Designing a minibinder against Mu-like prophage protein gp36

The target is Mu-like prophage protein gp36 from Gammaproteobacteria.

Target sequence: MSATVYASQQDLLDRDASFVWTVAAQQGNPDALDEVAINAALADATEEINTFLSRYPLPLSSVPRTLNRVAISIAFYWLADRDSSVTDLVQKRYDDAIAILKDIQAGRRDLGVPQAEKPKETNTGKAEVIDASRPPIRKQLGGVL

Starting binder: SRLRITKIKLNPDGEVLDEVEFELRQISYEDLRDYYRRNAKGFEELADNAFVHSRKDKEGNEGLMIVEELPN

Folding the sequences together gives this model.
Amino acid sequence: MSATVYASQQDLLDRDASFVWTVAAQQGNPDALDEVAINAALADATEEINTFLSRYPLPLSSVPRTLNRVAISIAFYWLADRDSSVTDLVQKRYDDAIAILKDIQAGRRDLGVPQAEKPKETNTGKAEVIDASRPPIRKQLGGVL
Amino acid sequence: SRLRITKIKLNPDGEVLDEVEFELRQISYEDLRDYYRRNAKGFEELADNAFVHSRKDKEGNEGLMIVEELPN
């Protein structure tokens, strides 16, 4: 059962084609990309992202732009990690991607797609910043978190 | 540009775990060198037409990438 992927090979090429060639050329035919490795890195990124989406029914109804960007950064990290050649920039982008995912998991950042349960409305202002209980129509429903 | 890329993986004892060498034509040498110079602490220029990037992973293995611009 194939789940939604959040980024494609073309997304990596659009972000940085030169780096894709550096980390993912085929060893036996360097005029071609190693599509098996690329797709594995993209699948690994998808699986890693999904571990942070406990608030959401999976598969998602659409791919949020935020998850596309996060998946691209994570896929580059795994491709570069294969030969121990992660650059500082790739590491930083990975760390930033994980920080975003942690915010999503905690409810501090919303993906803009339906969550598993609707928030309960409470109207106490912004006491702990992520209390969506005010304005009157936002509330968190249903999870012990 | 025509580039020769050599990737070597070493264990913590310095033994070669893997070595591959291939050519690329899809990347400018200067652009790749400038990327690594800006973005990687393990960057070192070896000559006007060659650089190396090195980095240890969390297991203590070392990845080396040697990039050489080939004459045309």

All structures and binding effects here are computed predictions, and none is an experimental measurement.

The first round tries H53Y in the binder's fourth strand, and the variant is predicted to bind far more weakly than the starting design, our initial template. H53 packs against target S85, but with tyrosine the binder has no reliable pose. The larger ring may not fit beside this target loop.

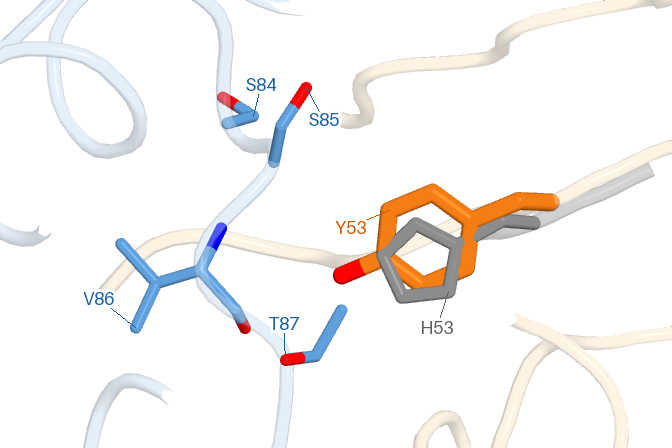
H53Y beside target S84, S85, V86 and T87, with the old side chain in gray, the new one in orange and target residues in blue. The close-ups each come from a single predicted structure, whose polar contacts are dashed; only those that persist from model to model count as bonds in the text.

With F22Y, in the second strand, the modelled interaction is essentially unaffected. Phenylalanine rests on target P30, whereas tyrosine hydrogen-bonds to the backbone of target T22 instead. The exchange seems to be an even one, and the template keeps F22.

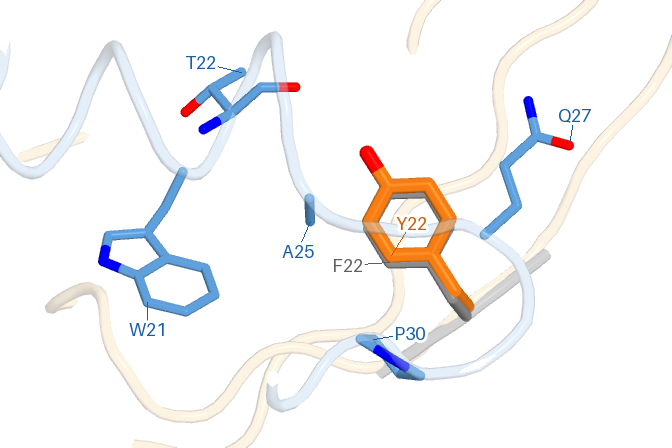
F22Y with target W21, T22, A25, Q27 and P30.

For K7Y, in the first strand, predicted affinity is far lower than the template's. K7 hydrogen-bonds to the backbone of target T22, packs against target D83 and forms a salt bridge with it. A neutral, rigid tyrosine cannot supply that charge pairing, which may be why the variant finds no convincing placement.

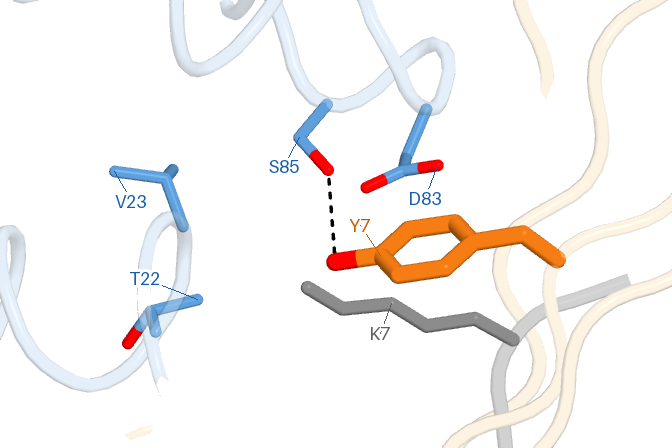
K7Y with target T22, V23, D83 and S85.

Grafting Y36D onto the template greatly loosens its predicted grip. Y36, in the first helix, lies against target T87, and the aspartate variant cannot be positioned with confidence. A short, charged side chain is probably a poor replacement for a broad packing surface.

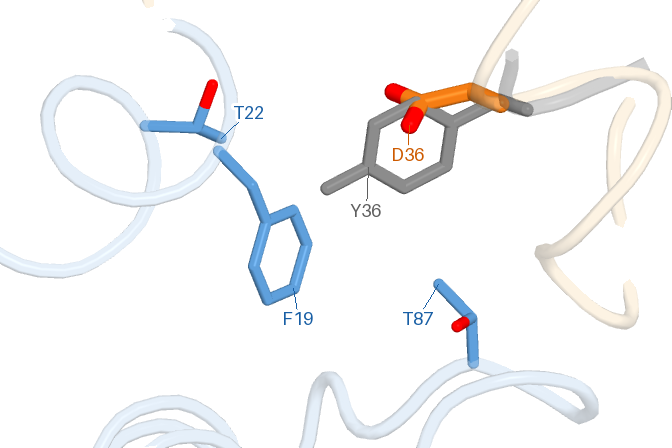
Y36D, laid onto the template's pose, with target F19, T22 and T87.

Incorporating K7R/K41A is expected to reduce affinity sharply. Besides changing K7, it trims loop residue K41, which packs on target D88 and hydrogen-bonds to it through the backbone. No dependable pose emerges. Arginine preserves the charge at position 7 but changes the shape, though this round alone cannot assign blame to either substitution.

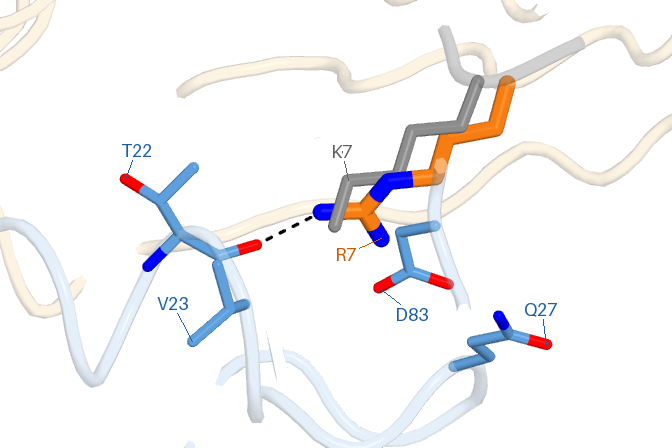
K7R with target T22, V23, Q27 and D83.

The Y35T variant is predicted to associate less readily than the template. Y35, in the first helix, packs against target F19 and T87 and hydrogen-bonds to T87. Threonine has a hydroxyl too, but is apparently too short to keep any lasting contact. The hydrogen bond from binder R55 to target Q91 also disappears.

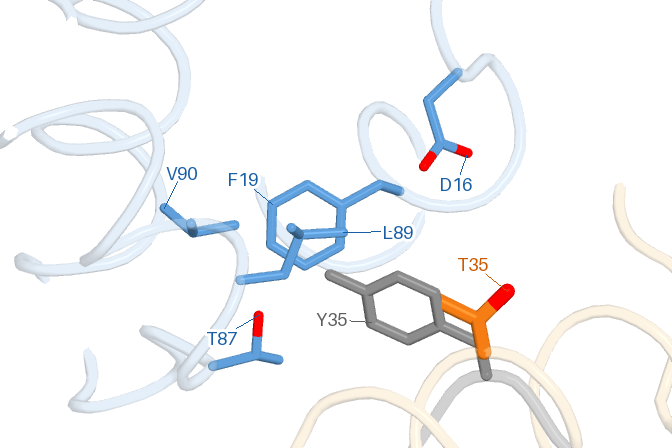
Y35T with target D16, F19, T87, L89 and V90.

L32E, in the same helix, comes out as strongly affinity-lowering in the prediction. L32 only grazes target T22, yet glutamate leaves the binding mode uncertain. So light a contact hardly explains the loss. Perhaps a charge is costly in a partly buried spot, or the leucine supports the binder's own fold.

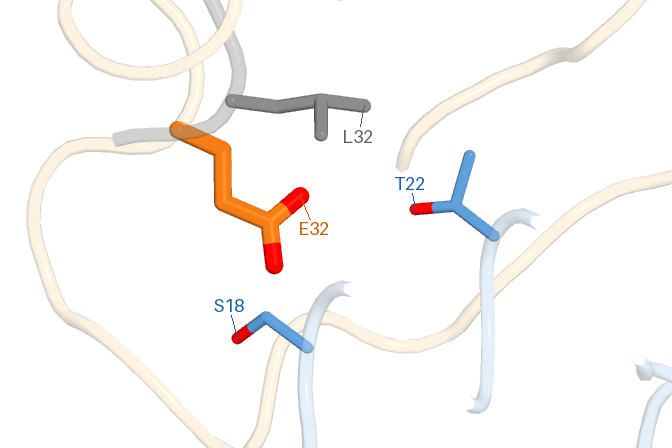
L32E, laid onto the template's pose, with target S18 and T22.

With the loop substitution R25K, the predicted interaction benefits. R25 has no persistent contact with the target, while lysine forms a salt bridge with target D31, and binder F22 gains packing against target Q27. Both side chains are positive, so the difference likely lies in how lysine positions its charge. R25K joins the template.

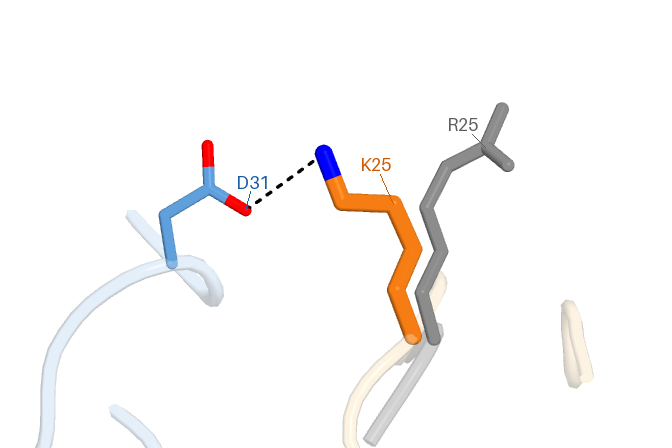
R25K with target D31.

F22Y, tried on this new template, gives similar predicted affinity. F22 now touches target Q27 and P30, and tyrosine retains only Q27. As before, the site seems to accept either aromatic ring, and F22 stays.

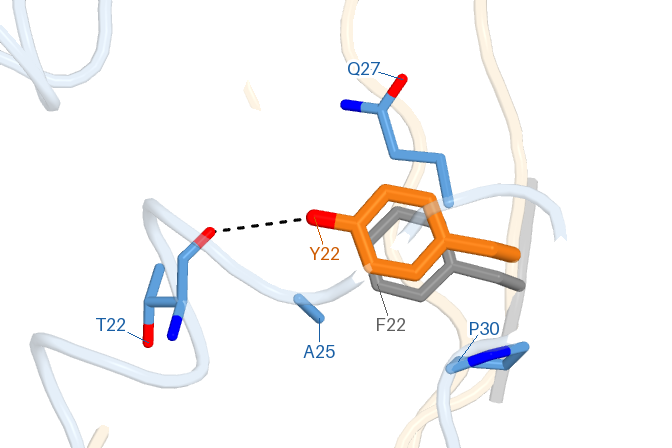
F22Y on the updated template, with target T22, A25, Q27 and P30.

Putting D31T into the binder's first helix weakens its modelled hold considerably. Neither aspartate nor threonine stays in touch with the target, but binder Q26 loses a hydrogen bond to the backbone of target P30. The effect is presumably indirect, perhaps through the shape of the preceding loop.

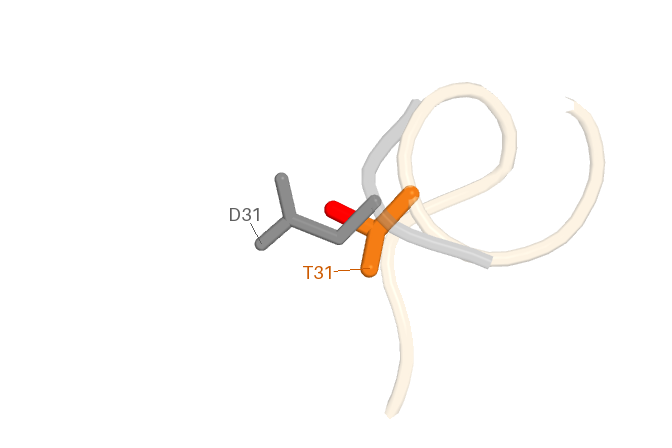
D31T in the binder, with no target residue near enough to be drawn.

Adding D18K/V52I is expected to boost affinity. In the second strand, D18 makes no regular contact, while K18 brushes target Q27 and D83. Position 52, in the fourth strand, stays clear of the target with either side chain. Swapping a negative charge for a positive one near D83 plausibly helps, but so might better packing within the binder, and the pair is never separated. Both enter the template.

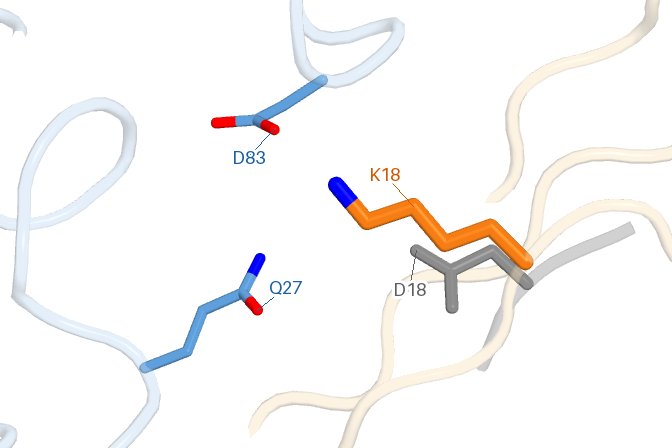
D18K with target Q27 and D83.

The I27V variant is predicted to associate more readily than the template. In this loop, isoleucine packs against target S18, W21 and T22, and valine keeps only S18. Meanwhile binder L32 settles against T22, and binder D57 comes near the like-charged target D81. These contacts do not clearly explain the gain, though the smaller side chain may let the helix seat better. I27V is carried forward.

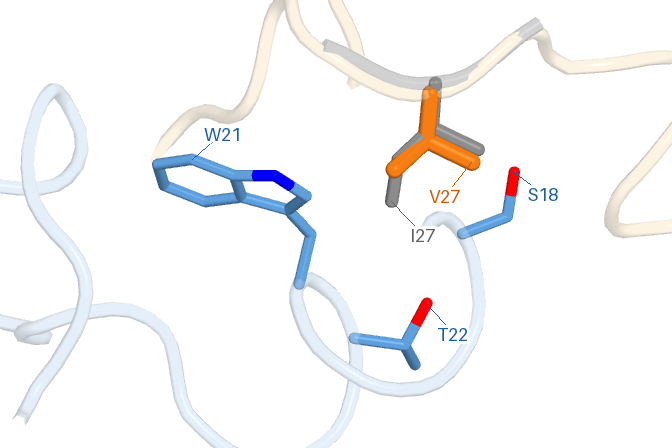
I27V with target S18, W21 and T22.

K41A on its own is predicted to preserve affinity. Alanine gives up the packing against target D88 but keeps the backbone hydrogen bond, suggesting that the main chain matters most here. This points to K7R as the likelier cause of the earlier K7R/K41A loss, although the template has changed since. K41 is retained.

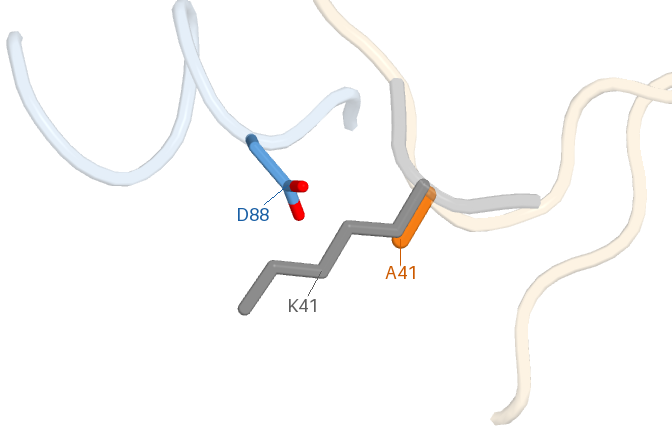
K41A with target D88.

With L32I, the computed interaction is about the same. Isoleucine packs on target T22 as leucine does, and binder Y36 now reaches T22 as well. Taken with L32E, this suggests that hydrophobic character counts for more than exact branching. The template keeps L32.

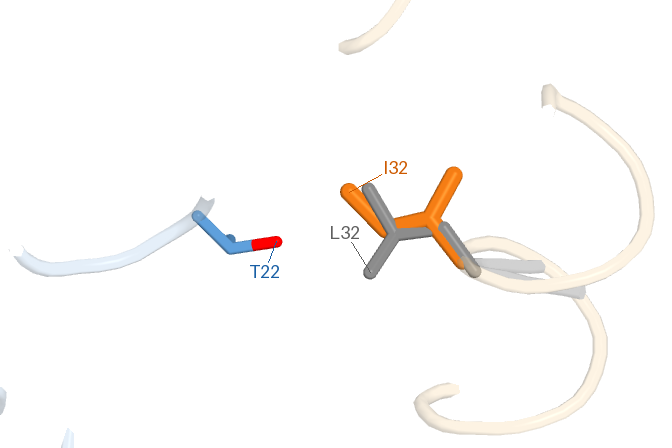
L32I with target T22.

For L24Y/R55T, predicted affinity falls far below the template's. L24, in the second strand, packs on target W21. R55, in the fourth, packs on target V86 and hydrogen-bonds to its backbone and to target Q91. The variant has no trustworthy pose. Tyrosine could crowd W21 and threonine probably lacks arginine's reach, so either or both may be responsible.

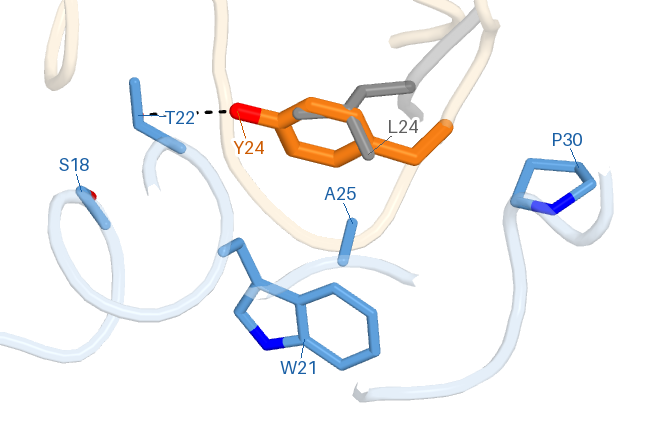
L24Y with target S18, W21, T22, A25 and P30.

Grafting Y35F onto the template loosens its predicted grip by a wide margin. Phenylalanine still packs on target F19, but meets target L89 in place of T87, and the hydrogen bond to T87 is gone. Binder D57 moves away from target D81, with no evident rescue. Together with Y35T, this suggests that the position needs a hydroxyl held out at the end of a ring.

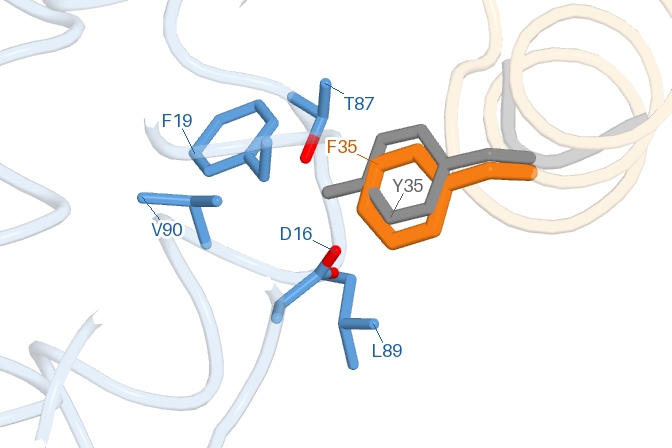
Y35F with target D16, F19, T87, L89 and V90.

Incorporating G63S, in the fifth strand, is expected to cut affinity steeply. Glycine only skims target D83 and S84, whereas serine packs on S84 and hydrogen-bonds to it. Binder D57, however, loses its own hydrogen bond to S84 along with its closeness to target D81. Serine may displace a better partner or strain a backbone that suits glycine, so the template keeps G63.

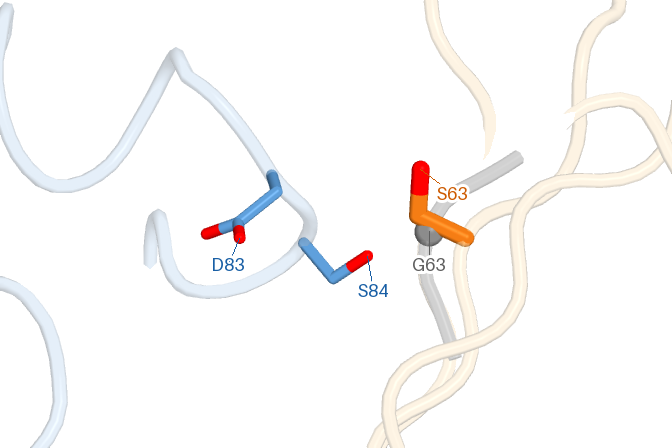
G63S with target D83 and S84.

The best design overall carries D18K/R25K/I27V/V52I. It is predicted to bind far better than the starting design, and its interface is modelled with confidence.

Final binder: SRLRITKIKLNPDGEVLKEVEFELKQVSYEDLRDYYRRNAKGFEELADNAFIHSRKDKEGNEGLMIVEELPN

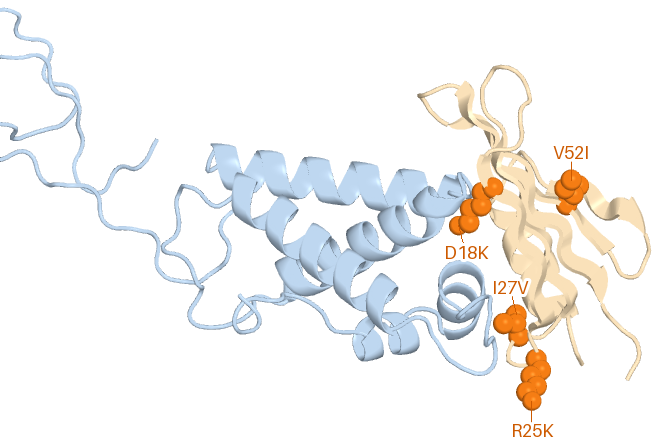
The final complex, with the target in pale blue, the binder in pale orange and side chains that differ from the start as orange spheres.

The predictions favor lysines facing this target's aspartates. In the final model, binder K7 and K18 form salt bridges with target D83, and binder K25 pairs with target D31. Charge alone seems insufficient, since lysine is preferred to arginine at position 25 and probably at 7.

Around target S18, W21 and T22, they favor modest hydrophobic side chains on the binder: V27, leucine or isoleucine at 32, and the original L24. Binder position 22 takes either phenylalanine or tyrosine near target Q27. Along the target stretch from S84 to Q91, the favored binder keeps Y35 with its hydroxyl, Y36 and H53. It also keeps R55, never changed alone, and backbone hydrogen bonds from positions 39 and 41, where the K41 side chain appears dispensable.

The predictions argue against acidic residues at binder positions 32 and 36, tyrosine at 7 or 53, and replacing Y35 with threonine or phenylalanine. They also favor keeping binder D31 and G63, even though these make little or no direct contact with the target.